Researcher: The target is the minor capsid protein from unclassified Caudoviricetes, possibly a single domain of it.

Target sequence: MARSEVNYIYDAAAAFRAPGLAALTADATLGTFALDKLVNVRPSSQRGKLASQEYDIVIVVESAVTPNADETYRVNAVVDGVTVGSLLLAGAGQYVLCLDAATIEKVAATHAEIALALDVSGTAPSIKLSAWIV

Starting minibinder: MSFLDELLDIALELERIERRILRENRKYSPEKMRRIRAMYRTSRKNIRVQIRNARRHAGSDSYRRELLRDIRAMVRRLYKLATA

In silico complex, binder last:
Amino acid sequence: MARSEVNYIYDAAAAFRAPGLAALTADATLGTFALDKLVNVRPSSQRGKLASQEYDIVIVVESAVTPNADETYRVNAVVDGVTVGSLLLAGAGQYVLCLDAATIEKVAATHAEIALALDVSGTAPSIKLSAWIV
Amino acid sequence: MSFLDELLDIALELERIERRILRENRKYSPEKMRRIRAMYRTSRKNIRVQIRNARRHAGSDSYRRELLRDIRAMVRRLYKLATA
């Protein structure tokens, strides 16, 4: 009857990058998000300061071109200069990058802020994407 | 070996690592075991997403090469955790 698929809905309050923005053709910072803005659902006495045991970053690629077959697209999640997650993007579609809270807490014990960065390579990269955290 | 064959080999190796982690975790403290399980769960989810997308899209030679490099590095890290 009903599907068991996860249905992600864009959340501007948790966004790194809004949909509908111009294509990116070079490395870029997509945006940042402070994890302490998320509601803490863990008991206050639990080890660790983050609200969840894991976080999903949803990335929607509206378009990504490979005119020379050498183009690549990667999103890195960075906390305090340390990459805590990385995901290659191939073409239009929805992607999920899952981050482990314990890994983030080792880098930033409190008040962690995630920066998403786009890495592109190849002769003529061009990509349109949006991203938010859930 | 073809690109799809390499992806299949990686998926099979990941299943072997999971079974080893579950079998050998009696040696670790509850806290270390929780960390190992969390690292495995997130890495597995991320690897499976990348494999699914690689099967859906033709991808460039550059994309395929980088993908295999990334996934093999993650599997190697998990293997070291499972055998340490």
């Amino acid at each position: 009857m009903a599907r068991s698929e996860v249905n992600y809905i864009y959340d501007a309050a948790a966004a790194f990058r809004a949909p509908g923005l111009a294509a990116l053709t070079a490395d870029a910072t997509l945006g940042t998000f402070a994890l302490d803005k998320l509601v803490n659902v863990r008991p206050s006495s639990q080890r660790g300061k983050l609200a969840s045991q894991e976080y999903d970053i949803v990335i929607v690629v509206e378009s990504a071109v490979t005119p020379n077959a050498d183009e690549t697209y990667r999103v890195n999640a960075v906390v305090d200069g340390v990459t805590v997650g990385s995901l290659l993007l191939a073409g239009a579609g929805q992607y999920v990058l899952c981050l482990d809270a314990a890994t983030i807490e080792k880098v930033a014990a409190t008040h962690a802020e995630i920066a998403l960065a786009l890495d592109v390579s190849g002769t003529a990269p061009s990509i349109k994407l949006s991203a938010w955290i859930v | 070996m073809s690109f799809l064959d390499e992806l299949l080999d990686i998926a099979l190796e990941l299943e072997r690592i999971e079974r080893r982690i579950l079998r050998e975790n009696r040696k670790y403290s509850p806290e270390k075991m929780r960390r190992i399980r969390a690292m495995y769960r997130t890495s597995r989810k991320n690897i499976r997403v990348q494999i699914r997308n690689a099967r859906r899209h033709a991808g460039s030679d550059s994309y395929r090469r980088e993908l295999l490099r990334d996934i093999r590095a993650m599997v190697r890290r998990l293997y070291k955790l499972a055998t340490a």

Modeller: All structures and binding effects here are computational predictions, not measurements.

Researcher: What do E31D, R41N and V49I do? On the binder's second helix, Glu31 has no lasting contact, Arg41 forms a salt bridge with the target's Glu54, and Val49 grazes its Val96.

Modeller: Predicted binding is weaker, so the starting design remains the parent. Ile49 packs against Val96, but Asp31 and Asn41 make no steady contact. The lost salt bridge probably outweighs the added packing.

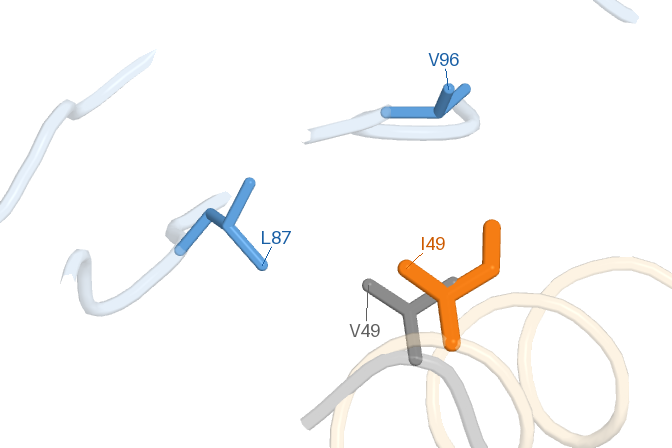
V49I near the target's Leu87 and Val96, with the old side chain gray, the new one orange and target residues blue. In every panel, a dashed line is a polar contact in that particular model; the discussion ignores those that don't recur across predictions.

Researcher: What about N46E with Q50R? Asn46 packs against the target's Cys98 and hydrogen-bonds to its backbone, while Gln50 rests on its Leu87.

Modeller: Predicted affinity decreases sharply, and no reliable binding pose emerges. Both substitutions bring charge to a largely nonpolar patch, and glutamate lacks asparagine's side-chain hydrogen-bond donor. Either could be responsible.

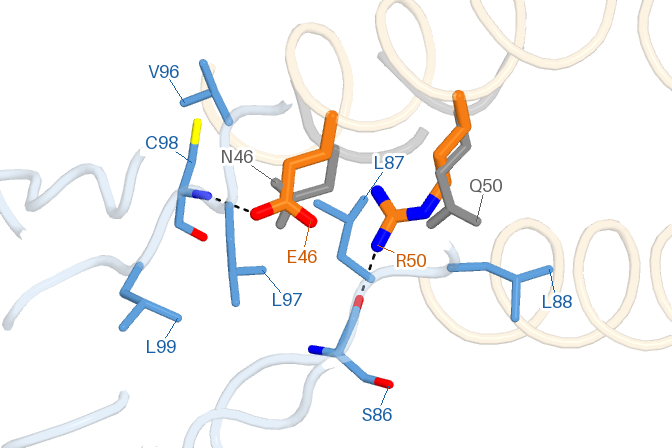
N46E and Q50R beside the target's Leu87, Leu88 and Cys98.

Researcher: And N46Q with D70F? Asn46 holds that backbone bond, and Asp70, on the binder's third helix, pairs with the target's Arg74.

Modeller: This is a much poorer predicted binder, with an uncertain placement. Glutamine keeps the amide but may be too long for the bond, while phenylalanine cannot form the salt bridge.

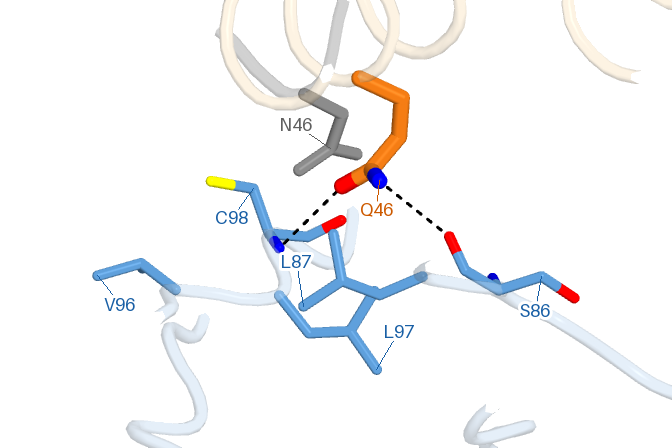
N46Q near the target's Leu87, Leu97 and Cys98.

Researcher: Take R41F, K45Q and S62T. Arg41 and Lys45 form salt bridges with the target's Glu54 and Asp56, respectively. Lys45 also touches its Cys98, and Ser62 its Asp70.

Modeller: Together they are predicted to destabilize the complex greatly, leaving no dependable pose. Removing both positive charges from an acidic patch seems the likeliest cause.

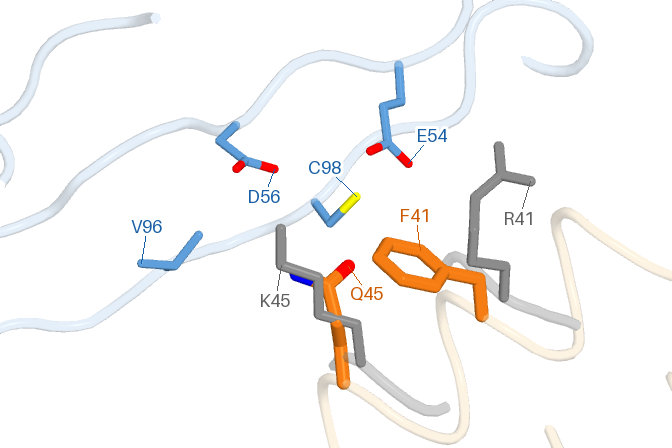
K45Q and R41F facing the target's Glu54, Asp56 and Cys98.

Researcher: How do T42K, N46L and R52S fare? Thr42 lies against the target's Cys98 and Asp100, Asn46 bonds to the Cys98 backbone, and Arg52 has no steady partner.

Modeller: Predicted binding is far weaker, and the pose is unresolved. Leucine cannot make the side-chain hydrogen bond, and lysine may crowd position 42. Every Asn46 replacement so far has fared badly, though always alongside other substitutions.

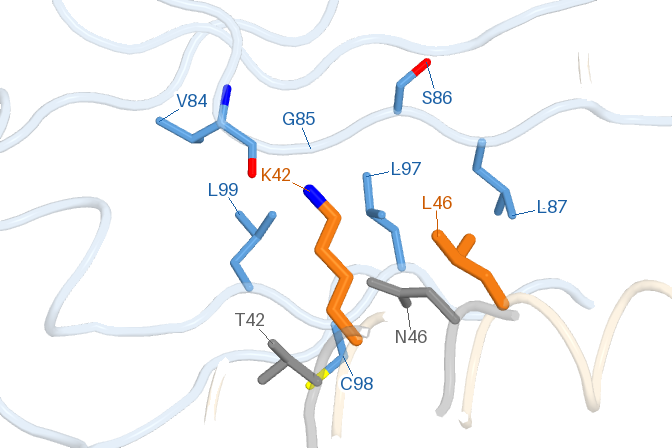
T42K and N46L near the target's Leu87, Cys98 and Leu99.

Researcher: What happens with K45R and N53M? Lys45 contacts the target's Asp56 and Cys98, and Asn53, further along the second helix, touches its Tyr95.

Modeller: Predicted affinity increases greatly, and this variant becomes the parent. Arg45 bridges both Glu54 and Asp56 while still touching Cys98, and Met53 packs along Gly93, Gln94 and Tyr95. The binder's Gln50 and Arg52 gain hydrogen bonds to the target's backbone at Leu88 and Gln94. Arginine's broad charged group plausibly suits two neighboring acids, and methionine's flexible nonpolar chain suits the strand surface, but their contributions cannot be separated.

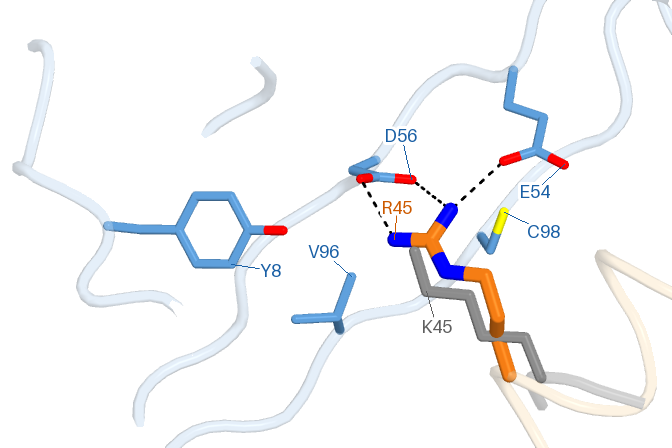
K45R beside the target's Glu54, Asp56 and Cys98.

Researcher: Consider H57A, G59D and E66R. In the binder's loop, His57 covers the target's Ala90 to Ala92 and bonds to the Ala92 backbone, while Gly59 brushes its Thr66. The binder's Glu66 pairs with the target's Arg74.

Modeller: The variant is a far poorer predicted binder, without a convincing pose. Arg66 would put like charges together, and alanine gives up the histidine ring. Both may contribute, as may losing a flexible glycine.

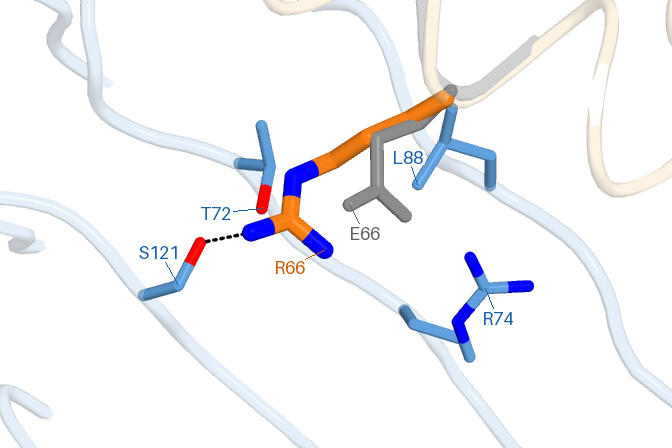
E66R near the target's Thr72, Arg74 and Leu88.

Researcher: What of L12R, M39F and R48E? Leu12 is on the first helix, Met39 and Arg48 are on the second, and none consistently touches the target.

Modeller: Predicted binding is stronger, so all three carry forward into a new parent. Phe39 packs against the target's Asp100, while Arg12 and Glu48 still have no steady contact. The ring may extend the interface, though indirect effects of the other two remain possible.

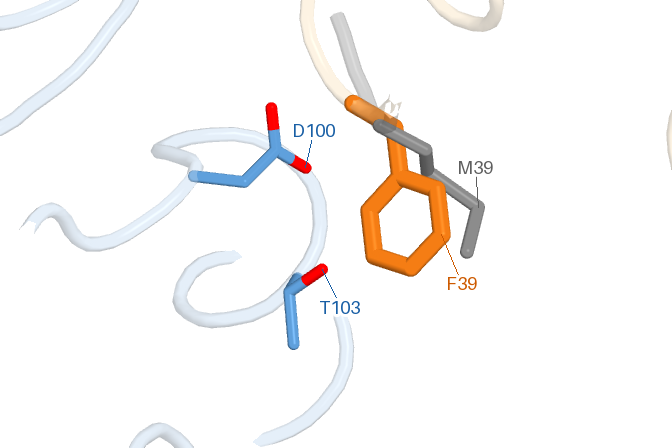
M39F beside the target's Asp100 and Thr103.

Researcher: And T42A, S62K and Y63F? Thr42 touches the target's Cys98 and Asp100. On the third helix, Ser62 hydrogen-bonds to the target's Ala69 backbone and touches its Asp70, while Tyr63 lies on its Leu88 and Ala90.

Modeller: Predicted affinity decreases markedly. Ala42 keeps only Cys98, Lys62 trades its contacts for Thr72, and Phe63 retains both partners. The binder's Asn46 and Val49 also lose Leu87, and Arg45 loses its Cys98 packing, suggesting that the second helix sits less snugly.

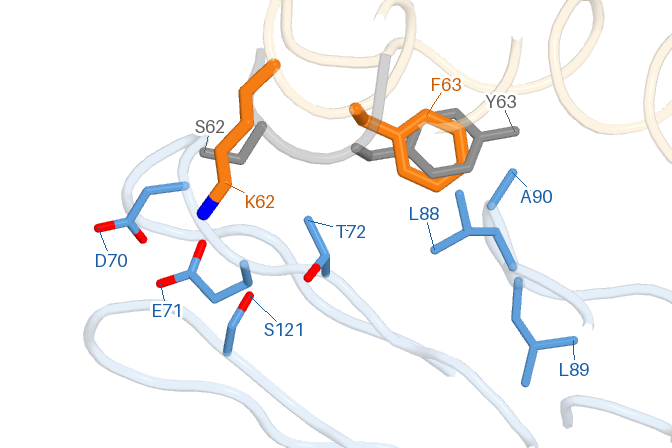
Y63F and S62K near the target's Asp70, Thr72, Leu88 and Ala90.

Researcher: Suppose S62K comes with Q50E and R56P. Ser62 holds the target's Ala69, Gln50 touches its Leu87 and bonds to its Leu88 backbone, and Arg56 has no regular partner.

Modeller: That gives a poorer predicted binder. Glu50 retains the backbone bond, and Lys62 exchanges Ala69 for bonds to the target's Asp70 backbone and Ser121. The binder's His57 loses Ala92, and Phe39 loses Asp100. Proline makes no steady contact but may distort the helix end next to His57.

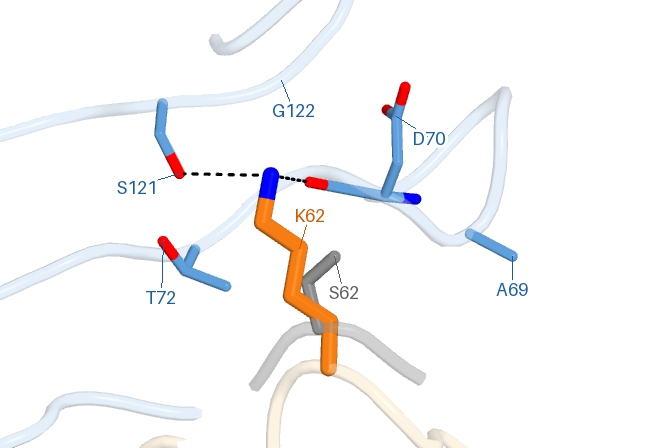
S62K among the target's Ala69, Asp70, Thr72 and Ser121.

Researcher: How about R56W with L67I? Arg56 lacks a steady contact, whereas Leu67, on the third helix, packs against the target's Leu88.

Modeller: The pair is predicted to destabilize the complex severely, and no trustworthy pose remains. Isoleucine branches closer to the backbone and may fit Leu88 poorly, or tryptophan may crowd the nearby target loop.

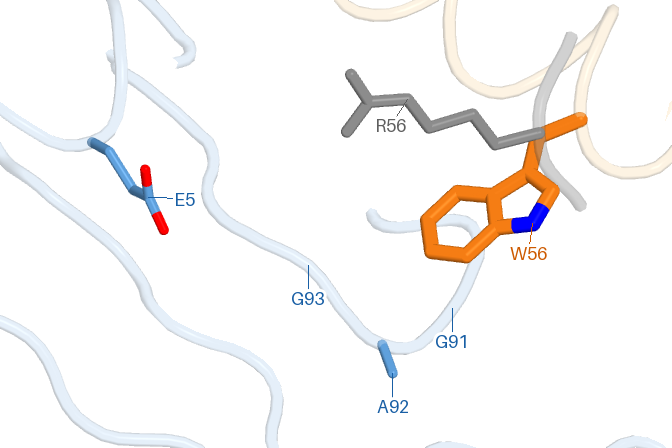
R56W near the target's Glu5, Gly91, Ala92 and Gly93.

Researcher: What do A38V and R45M do? Ala38 just brushes the target's Asp100, and Arg45 bridges its Glu54 and Asp56 while touching Cys98.

Modeller: Predicted binding is much weaker, with the placement in doubt. Methionine offers length but no charge, so both salt bridges are forfeited. That fits the earlier variant containing K45Q, although valine could also contribute.

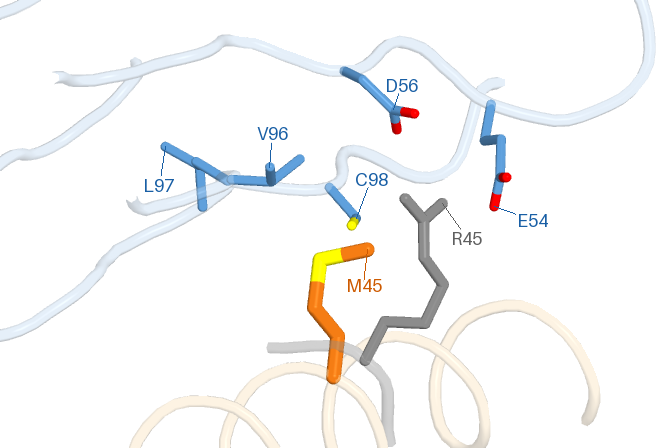
R45M facing the target's Glu54, Asp56 and Cys98.

Researcher: What if S62K and Y63F are joined by M74K? Ser62 contacts the target's Ala69 and Asp70, Tyr63 its Leu88 and Ala90, and Met74, on the third helix, nothing consistently.

Modeller: Predicted affinity decreases steeply. Lys62 again swaps Ala69 for other bonds, Phe63 keeps its partners, and Lys74 barely reaches the target's Ser86. The binder's Asn46 and Val49 lose Leu87, and Gln50 loses its backbone bond. The new bonds apparently cannot compensate for a loosened center.

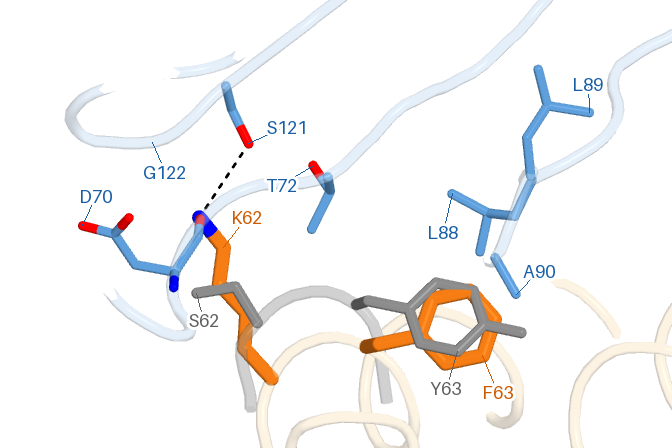
S62K and Y63F beside the target's Asp70, Leu88, Ala90 and Ser121.

Researcher: And A38L with L67M? Ala38 skims the target's Asp100, and Leu67 rests on its Leu88.

Modeller: This is a much poorer predicted binder. Leu38 packs against the target's Gln53 and Asp100, but Met67 scarcely touches Leu88, and the binder's Asn46 loses Leu87. As with isoleucine, position 67 may need leucine's shape. Alternatively, extra bulk at 38 may displace the helix.

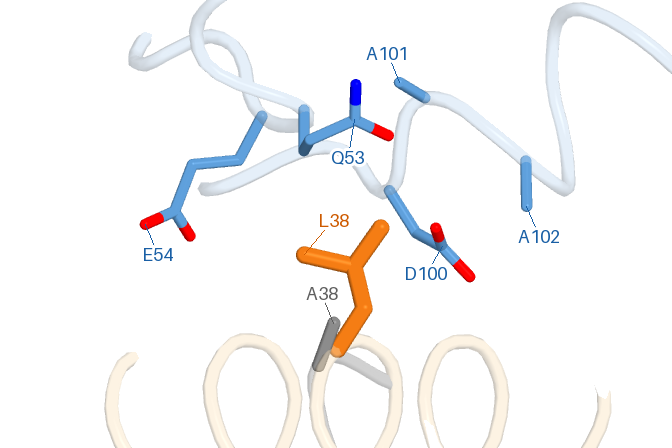
A38L near the target's Gln53, Glu54 and Asp100.

Researcher: Where do Q50I and D61H lead? Gln50 contacts the target's Leu87 and the Leu88 backbone. Asp61, on the third helix, packs against the target's Ala69 and shares a backbone hydrogen bond with it.

Modeller: Predicted binding is far weaker, and no pose is credible. Isoleucine cannot supply glutamine's hydrogen bond. Histidine could keep a backbone bond in principle, but may disturb the start of the helix.

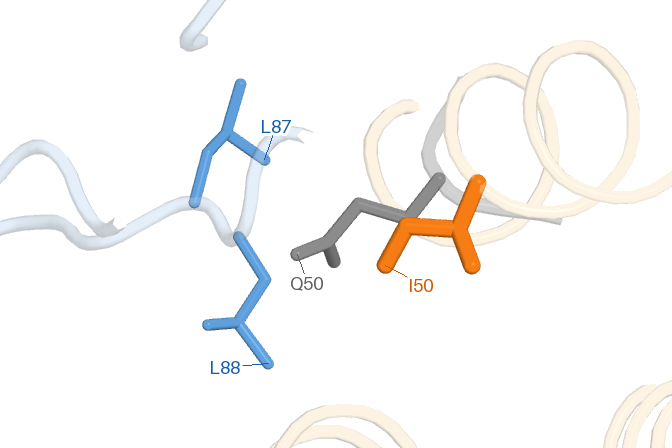
Q50I beside the target's Leu87 and Leu88.

Researcher: What about S60G, Y63F and M74K? The loop residue Ser60 touches the target's Thr66, Ala69 and Asp70 and bonds to its Glu71 backbone. Tyr63 covers the target's Leu88 and Ala90, and Met74 has no steady partner.

Modeller: They are predicted to destabilize the complex. Gly60 only grazes Ala69, Phe63 keeps just Ala90, and Lys74 brushes Ser86. Losing serine's hydroxyl probably loosens the loop. The binder's Asn46 also loses Leu87, as in every variant containing Y63F, for reasons the contacts leave unclear.

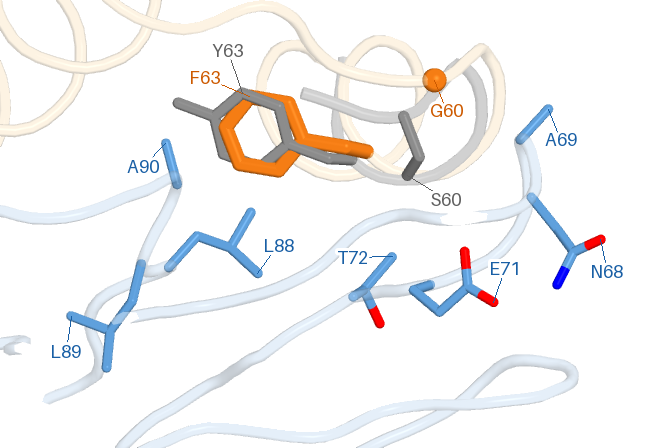
Y63F and S60G near the target's Ala69, Glu71, Leu88 and Ala90.

Researcher: Which design is best overall?

Modeller: The one carrying L12R, M39F, K45R, R48E and N53M. Its predicted binding is far stronger than the starting design's, with a confidently modelled interface.

Final sequence: MSFLDELLDIARELERIERRILRENRKYSPEKMRRIRAFYRTSRRNIEVQIRMARRHAGSDSYRRELLRDIRAMVRRLYKLATA

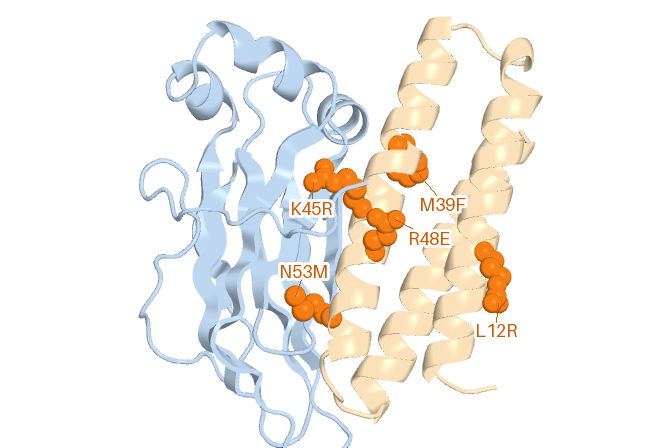
The final complex, with the target pale blue, the binder pale orange and side chains that differ from the start as orange spheres.

Researcher: What does this target want from a binder?

Modeller: The predictions favor complementary charges around a closely fitted center, though no substitution appears alone. Arginines at binder positions 41 and 45 meet the target's Glu54 and Asp56, while acids at 66 and 70 meet its Arg74. Nonpolar surface from Val49, Met53, Tyr63 and Leu67 covers the target's Leu87, Leu88 and Tyr95, and Phe39 extends the edge. Asn46, Gln50, His57, Ser60 and Ser62 supply polar groups for the target's backbone, while Thr42 fits against its Cys98 and Asp100.

The predictions argue against removing or reversing those charges, giving up the backbone bonds, reshaping Leu67, enlarging Ala38, or introducing S62K or Y63F. New peripheral contacts are a poor trade when packing on the target's Leu87 and Leu88 is lost.